Researcher: The target is bacterial DNA polymerase V, subunit D: MAAGFPSPADDHLEGKLDLHELMVKRPAATFFCRADGDSMTGAGIHSGDLLVVDRSVQPHDGDIVVATLDGGLTVKTLRKTEDGWELASANPDYPSFPVDPDDGVQIWGVVTFAVSSLTKR

The starting minibinder is: EPNYKEEIEELIKEAKELREEIKEKFKNADVKILPNPPSKGWSDEEYLKYLLHRVKSLKELLEMR

Structure prediction before any mutation:
């Protein structure tokens, strides 16, 4: 959604930016989460970021997802491989893990937005 | 019409309890699920539908291995 076009009556009446409308396409499937850690800084997600997670979005190659892994709940990049799908950190020095429900590695939802505060103390 | 307000309160409580169970189940979490958003601007029927889907989603997460 672009600012400045809320009404077809004048086509370009001064509009309001509604962050909820921008970020929440399907409210019933949307969760707000907080990132806690630094494993995804290479993808621009920092500890303390607000994550908008949409459980109605079909995961695709390259998406950032919330998933179960090693008895934890984590944020990872979903990558397609020749043998299926895997979860990767945004750090090439870390291992990737096959998506495998039998091993407790399952995708819960797709991260559609990450919001960082850039005002530092 | 149906008792939306009472059912809404029950679902809010259930969602809070499920979030606590998720925190206990996933001890190595690097993402935390935030509390329910407020219902401001929603009809009771809309909010009830939202809460039903929220509870279902949290239960599905708890059922993952």
């Amino acid at each position: 959604m672009a600012a400045g076009f809320p009404s077809p009556a004048d086509d370009h009446l001064e509009g309001k930016l509604d962050l909820h409308e921008l970020m929440v396409k399907r409210p019933a499937a949307t969760f707000f989460c907080r990132a806690d850690g630094d494993s995804m800084t290479g993808a621009g997600i920092h500890s303390g970021d607000l994550l908008v997670v949409d459980r109605s979005v079909q995961p695709h190659d390259g998406d950032i997802v919330v998933a179960t892994l090693d008895g934890g709940l984590t944020v990872k990049t979903l990558r397609k491989t020749e043998d299926g799908w895997e979860l990767a950190s945004a750090n090439p020095d870390y291992p990737s893990f096959p998506v495998d429900p039998d091993d407790g590695v399952q995708i819960w939802g797709v991260v559609t937005f990450a919001v960082s505060s850039l005002t530092k103390r | 019409e149906p008792n939306y307000k009472e059912e809404i309160e029950e679902l809010i409580k259930e969602a809070k309890e499920l979030r606590e169970e998720i925190k206990e189940k996933f001890k190595n979490a690097d993402v935390k699920i935030l509390p329910n958003p407020p219902s401001k601007g929603w009809s009771d029927e809309e909010y009830l539908k939202y809460l039903l889907h929220r509870v279902k989603s949290l239960k599905e997460l708890l059922e993952m291995r």

Modeller: All structures and binding outcomes here are computational estimates, and none has been measured.

Researcher: The first step puts glutamine in place of binder Ile33, a strand residue resting against target Trp108. Does it make the association less stable?

Modeller: Yes, the predicted association becomes far less stable. Glutamine touches target Cys33 and Trp108, so contact persists, but its polar amide probably suits this hydrophobic patch poorly.

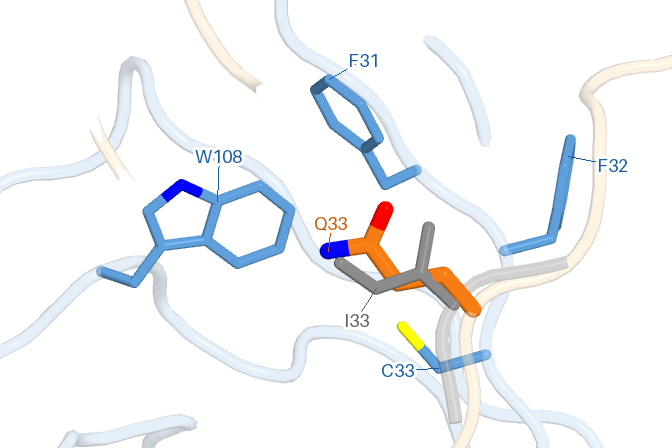
Glutamine (orange) in place of binder Ile33 (gray), with target Phe31, Phe32, Cys33 and Trp108 in blue. In every panel, a dashed line is a polar contact in that particular model; only those that persist from model to model count as bonds in the text.

Researcher: Leu61, in the binder's second helix, lies against target Leu73 and Trp108. Should lysine in place of Leu61 be considered a gain-of-binding variant?

Modeller: No, it is predicted to lose binding heavily. No reliable bound arrangement emerges, plausibly because burying a charge between those nonpolar side chains is costly.

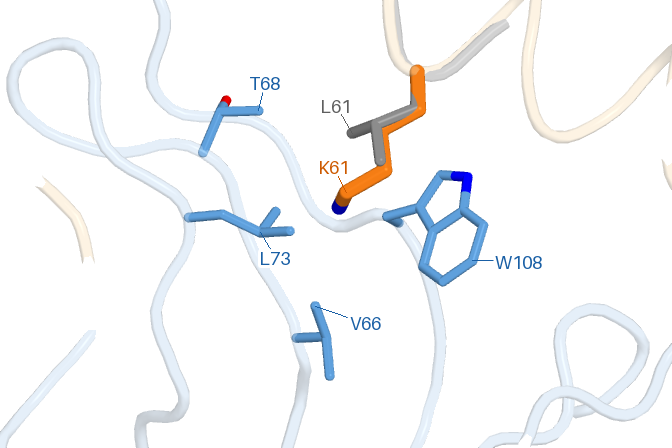
Lysine in place of binder Leu61, overlaid on the parent's pose, with target Val66, Thr68, Leu73 and Trp108.

Researcher: In the same helix, His53 touches target Ala28. Is asparagine in place of His53 beneficial, detrimental or neutral?

Modeller: Neutral in the prediction, so the parent sequence stays. Asparagine also touches target Ala28, suggesting that this contact needs no ring.

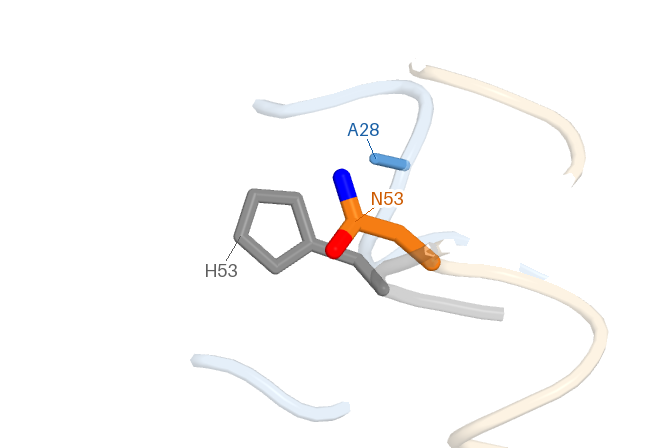
Asparagine in place of binder His53, beside target Ala28.

Researcher: Tyr50, also in that helix, covers target Pro27 and Ala28. Does isoleucine in place of Tyr50 make the association less stable?

Modeller: No, the modelled association becomes more stable, and this becomes the parent sequence. Isoleucine keeps both contacts, while binder Lys32 loses its packing and salt bridge with target Asp36. A compact aliphatic group may fit this nonpolar spot better, but the contacts alone don't explain the gain.

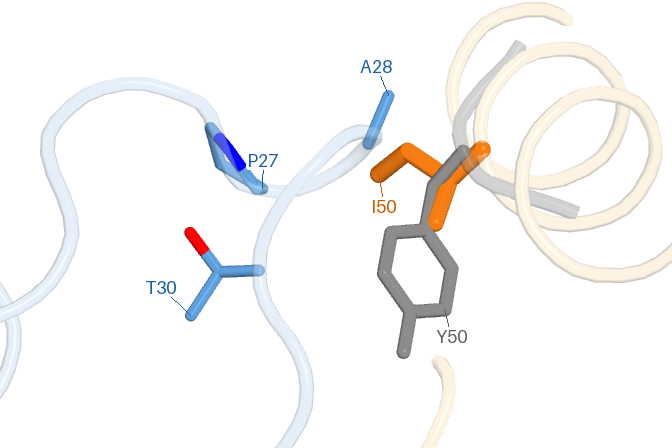
Isoleucine in place of binder Tyr50, with target Pro27, Ala28 and Thr30.

Researcher: Binder Ile33 now meets target Cys33 and Trp108. Does valine in place of Ile33 count as a gain-of-binding variant?

Modeller: No, it shows a large predicted loss. Valine only grazes target Phe31, Phe32, Cys33 and Leu73, and no longer reaches Trp108. It is just one carbon smaller, so reach seems to matter alongside hydrophobicity.

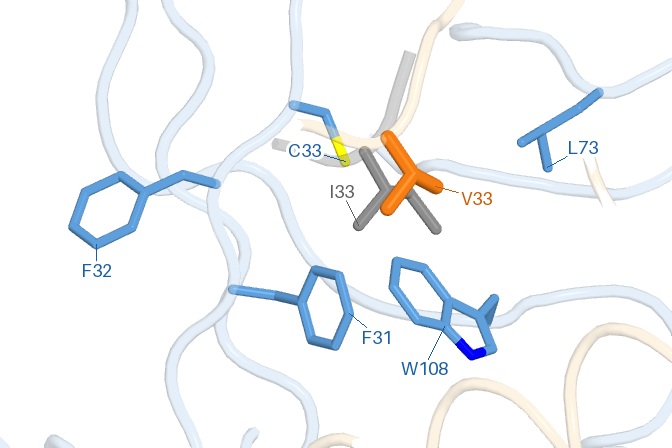
Valine in place of binder Ile33, with target Phe31, Phe32, Cys33, Leu73 and Trp108.

Researcher: Leu58, in the binder's second helix, leans on target Phe31. Which label fits aspartate in place of Leu58: beneficial, detrimental or neutral?

Modeller: Strongly detrimental, as computed. The binder cannot be placed with confidence. A carboxylate probably pays heavily for shedding water beside an aromatic ring.

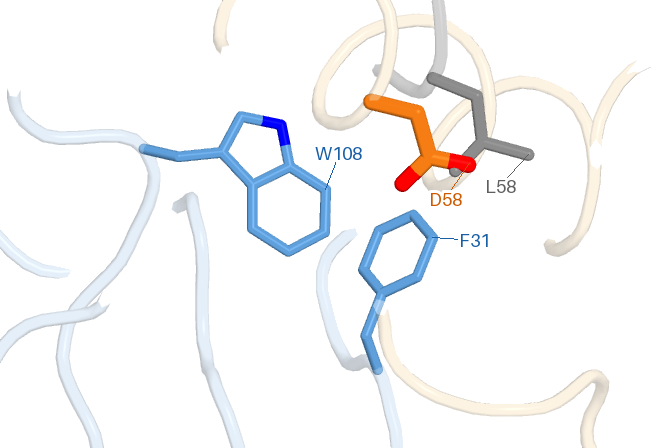
Aspartate in place of binder Leu58, overlaid on the parent's pose, with target Phe31 and Trp108.

Researcher: Binder loop residue Asp30 pairs its backbone with target Asp36 and Leu73, hydrogen-bonds to target Ser39 and Thr74, and rests against that threonine. Does isoleucine in place of Asp30 destabilize the association?

Modeller: Yes, it is predicted to become less stable. Backbone pairing and packing survive, but the hydrogen bonds to target Ser39 and Thr74 vanish. That loss apparently outweighs new contacts elsewhere, including those of binder Val31 with target Val66 and Leu73.

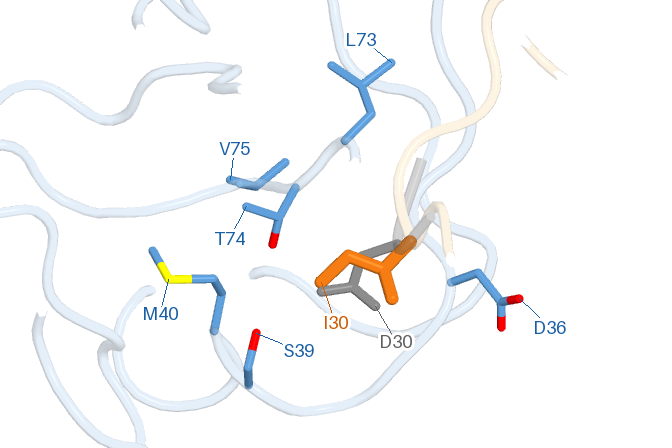
Isoleucine in place of binder Asp30, with target Asp36, Ser39, Leu73 and Thr74.

Researcher: Binder loop residue Phe26 lies over target Thr68, Gly72 and Leu73, while binder strand residue Lys32 pairs backbones with target Arg34. Should tryptophan in place of Phe26, with glutamate in place of Lys32, be considered a gain-of-binding variant?

Modeller: No, predicted binding is about the same, and neither is kept. Tryptophan adds target Gly71, glutamate retains the pairing, and binder Ile33 reaches target Leu73. Both replacements seem to preserve the existing roles, although opposing effects could cancel.

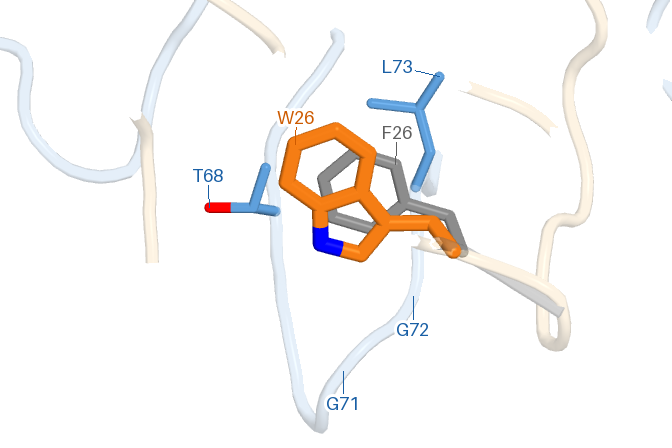
Tryptophan in place of binder Phe26, with target Thr68, Gly71, Gly72 and Leu73.

Researcher: Back at binder Leu58, against target Phe31, choose a label for phenylalanine in place of Leu58: beneficial, detrimental or neutral.

Modeller: Neutral, by prediction, so leucine stays. The ring touches target Phe31 and also Trp108. Given the aspartate result, nonpolar character seems more important here than extra bulk.

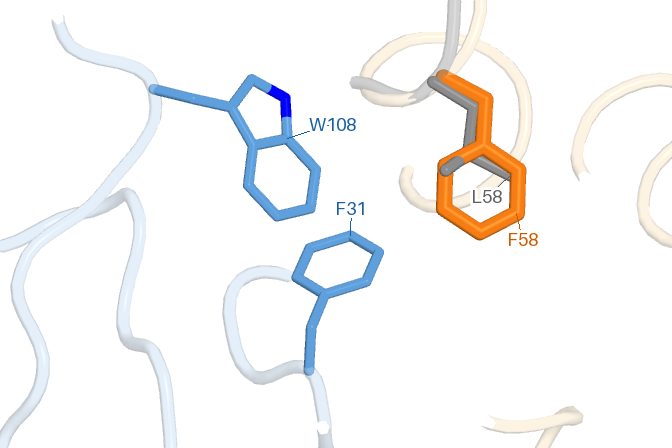
Phenylalanine in place of binder Leu58, with target Phe31 and Trp108.

Researcher: On the binder's second helix, His53 touches target Ala28, and neighbouring Arg54 touches target Phe31. Do serine in place of His53 and histidine in place of Arg54 make the association less stable?

Modeller: No, the computed association becomes more stable, and both join the parent sequence. Serine touches target Ala28 and hydrogen-bonds to its backbone. Histidine bonds to the backbone of target Pro27 and Thr30 while contacting target Ala28 and Phe31. Satisfying those backbone groups probably helps, though this step cannot apportion credit.

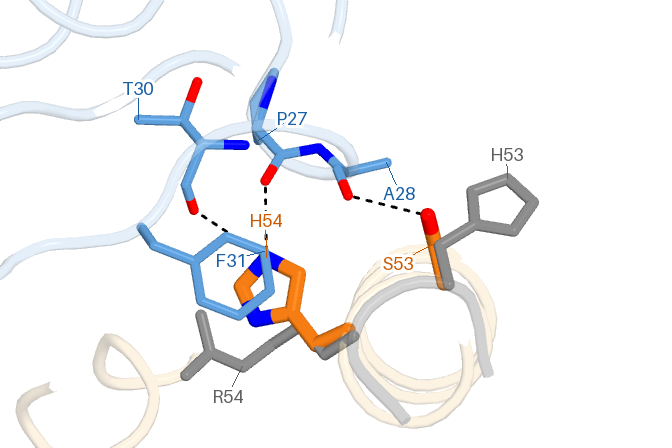
Serine in place of binder His53 and histidine in place of Arg54, with target Pro27, Ala28, Thr30 and Phe31.

Researcher: Binder Lys32 still pairs with the backbone of target Arg34. Is glutamate in place of Lys32, alone, a gain-of-binding variant?

Modeller: No, the modelled effect is neutral, so lysine stays. The pairing persists, and binder Asn36 picks up contacts with target Thr30 and Phe32. Charge reversal is probably tolerated because this position works through its backbone.

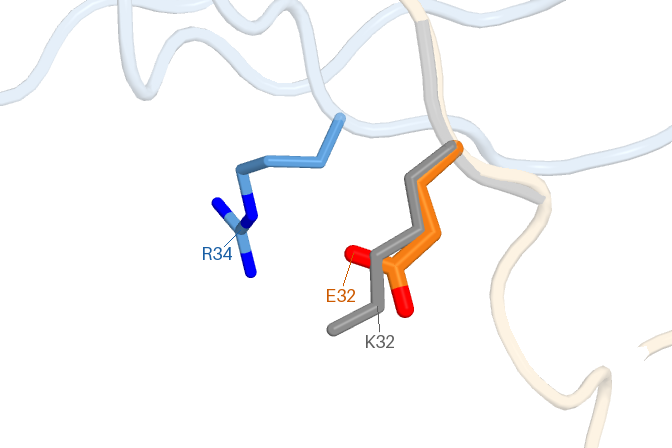
Glutamate in place of binder Lys32, beside target Arg34.

Researcher: Binder Asp30 hydrogen-bonds with target Asp36, Leu73, Thr74 and Val75, whereas the binder's own Ser39, in a loop, makes no lasting contact. Is glutamate in place of Asp30, with proline in place of Ser39, beneficial, detrimental or neutral?

Modeller: Severely detrimental in the prediction. The binder shifts, glutamate merely brushes target Phe32, Cys33 and Arg34, and binder Val31 leaves target Leu73, Thr74 and Val75. Proline makes no lasting contact either. The longer acid may misfit, or proline may distort its loop, and the effects cannot be separated.

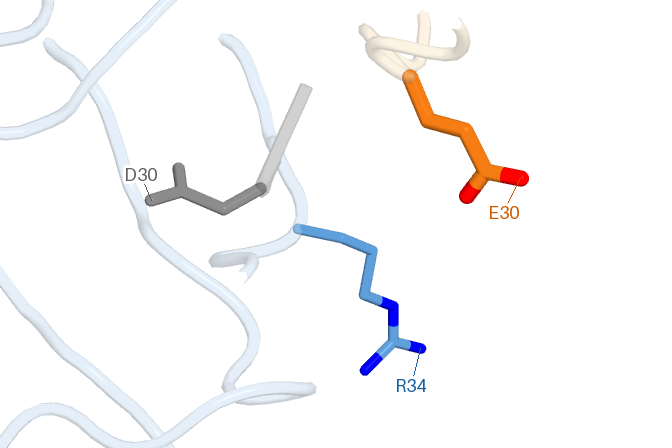
Glutamate in place of binder Asp30, near target Arg34, with the parent overlaid on the variant's pose.

Researcher: Binder strand residue Val31 nestles among target Cys33, Leu73, Thr74 and Val75. Binder helix residue Ser57 touches target Phe31 and hydrogen-bonds with target Arg55 and Trp108. Do tyrosine in place of Val31 and aspartate in place of Ser57 destabilize the association?

Modeller: Yes, predicted stability falls sharply. Yet tyrosine adds target Val66, and aspartate forms a salt bridge with target Arg55, so the contacts don't explain it. Crowding by the ring or partial burial of the charge are both possible.

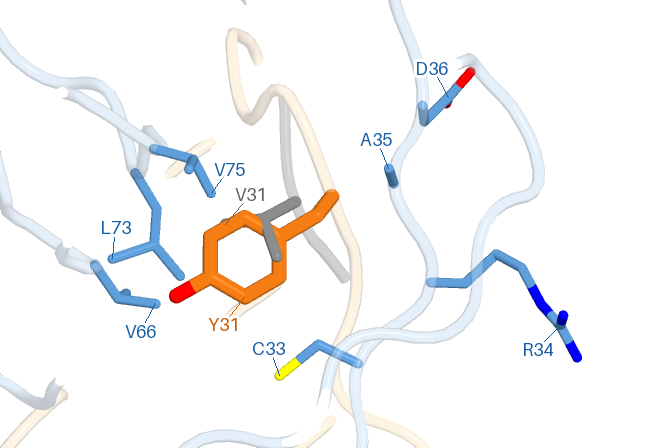
Tyrosine in place of binder Val31, with target Cys33, Val66, Leu73 and Val75.

Researcher: Binder loop residue Ala29 only skims target Asp36 and Leu73. Should serine in place of Ala29 be considered a gain-of-binding variant?

Modeller: No, a large loss is predicted, with no dependable bound structure. Such faint contacts don't account for that, though alanine may help shape the loop carrying binder Asp30.

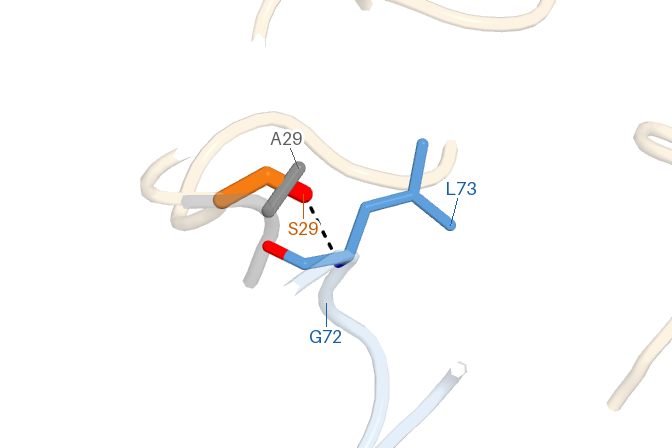
Serine in place of binder Ala29, with target Gly72 and Leu73.

Researcher: Binder Lys32 pairs with target Arg34, and binder Ile33 meets target Cys33 and Trp108. Is tyrosine in place of both Lys32 and Ile33 beneficial, detrimental or neutral?

Modeller: Highly detrimental, as modelled. Binder Tyr33 sits against target Phe32, which binder Tyr32 scarcely reaches, and binder Asp30 loses its bonds to target Asp36, Leu73 and Thr74. Earlier steps make position 33 the likelier cause, but neither tyrosine is isolated.

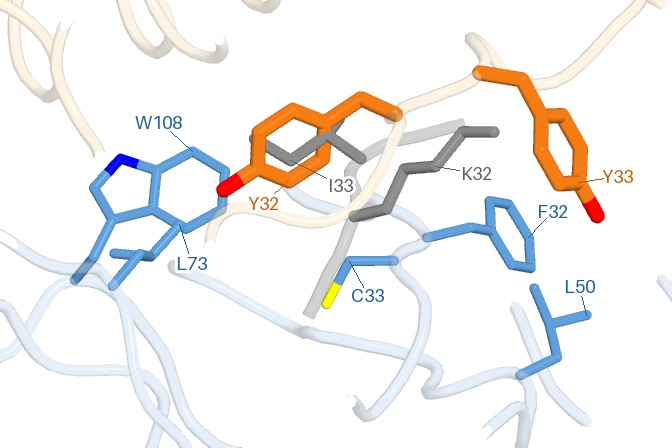
Tyrosines in place of binder Lys32 and Ile33, near target Phe32, Cys33 and Trp108, with the parent overlaid on the variant's pose.

Researcher: Binder Ser53 touches target Ala28 and bonds to its backbone. Does glutamate in place of Ser53 make the association less stable?

Modeller: No, computed stability is about the same, and serine stays. Glutamate keeps the contact without the hydrogen bond, while binder Ile33 gains target Leu73. That bond thus looks dispensable, hinting that binder His54 matters more in the earlier pair.

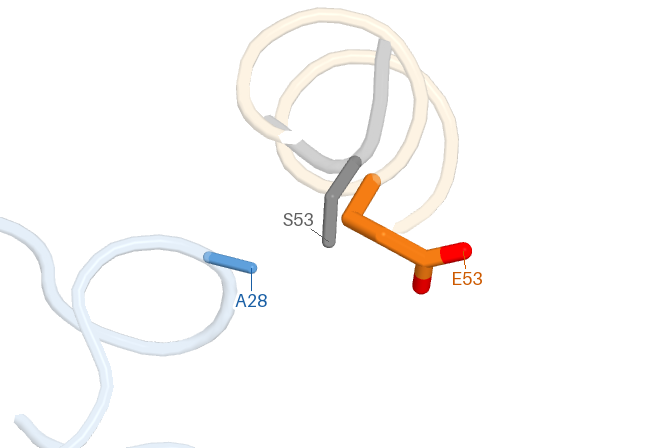
Glutamate in place of binder Ser53, beside target Ala28.

Researcher: Met64, in the binder's tail, lies against target Thr68, Gln106 and Trp108, and binder Lys32 pairs with target Arg34. Is phenylalanine in place of Met64, with serine in place of Lys32, a gain-of-binding variant?

Modeller: No, the expected effect is neutral, and neither is kept. Serine preserves the pairing and phenylalanine adds target Ile107, while binder Val31 loses target Val75. The tail site apparently accommodates either large nonpolar group.

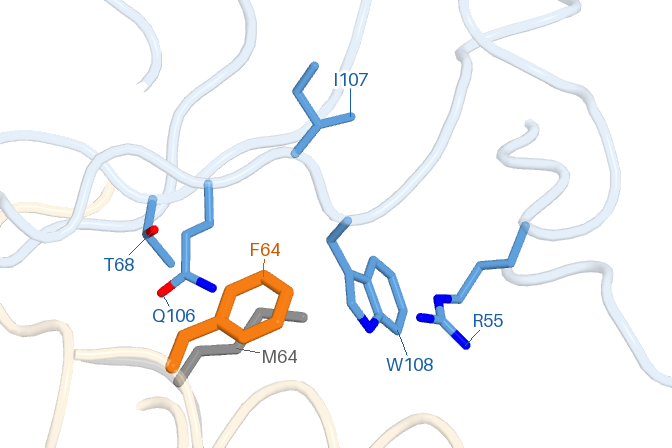
Phenylalanine in place of binder Met64, with target Thr68, Gln106, Ile107 and Trp108.

Researcher: Which design is best overall?

Modeller: The one with isoleucine in place of Tyr50, serine in place of His53 and histidine in place of Arg54, which is predicted to bind far better than the start: EPNYKEEIEELIKEAKELREEIKEKFKNADVKILPNPPSKGWSDEEYLKILLSHVKSLKELLEMR

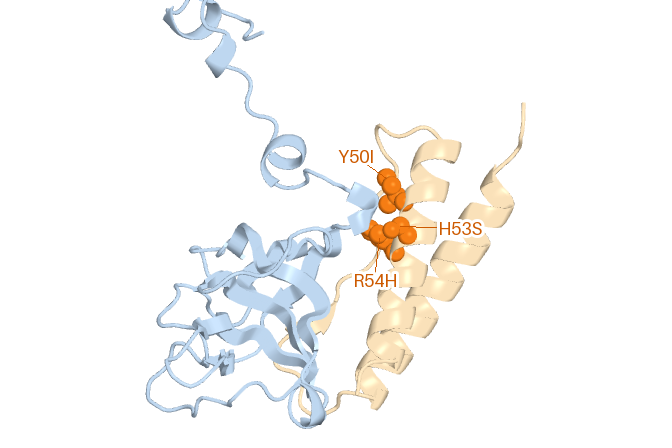
The final complex, with the target pale blue, the binder pale orange and the side chains that differ from the start as orange spheres.

Researcher: What does this target want from a binder?

Modeller: The predictions favor a binder segment, positions 30 to 34, whose backbone pairs with target Phe32, Arg34, Asp36 and Leu73. In and beside it, they favor alanine at 29, a short hydrogen-bonding aspartate at 30 and isoleucine at 33. Valine at 31 is probably worth keeping, while 32 accepts lysine, glutamate or serine.

On the binder's second helix, they favor leucine or phenylalanine at 58 against target Phe31, and leucine at 61 against target Leu73 and Trp108. The gains lie near target Pro27 and Ala28, with isoleucine at binder position 50 and a hydrogen-bonding histidine at 54, alongside serine at the tolerant position 53.

They argue against charges at binder positions 58 and 61, against shortening Ile33 or making it polar, and against disturbing Ala29 or Asp30. Extra contacts from larger rings do not by themselves bring better predicted binding.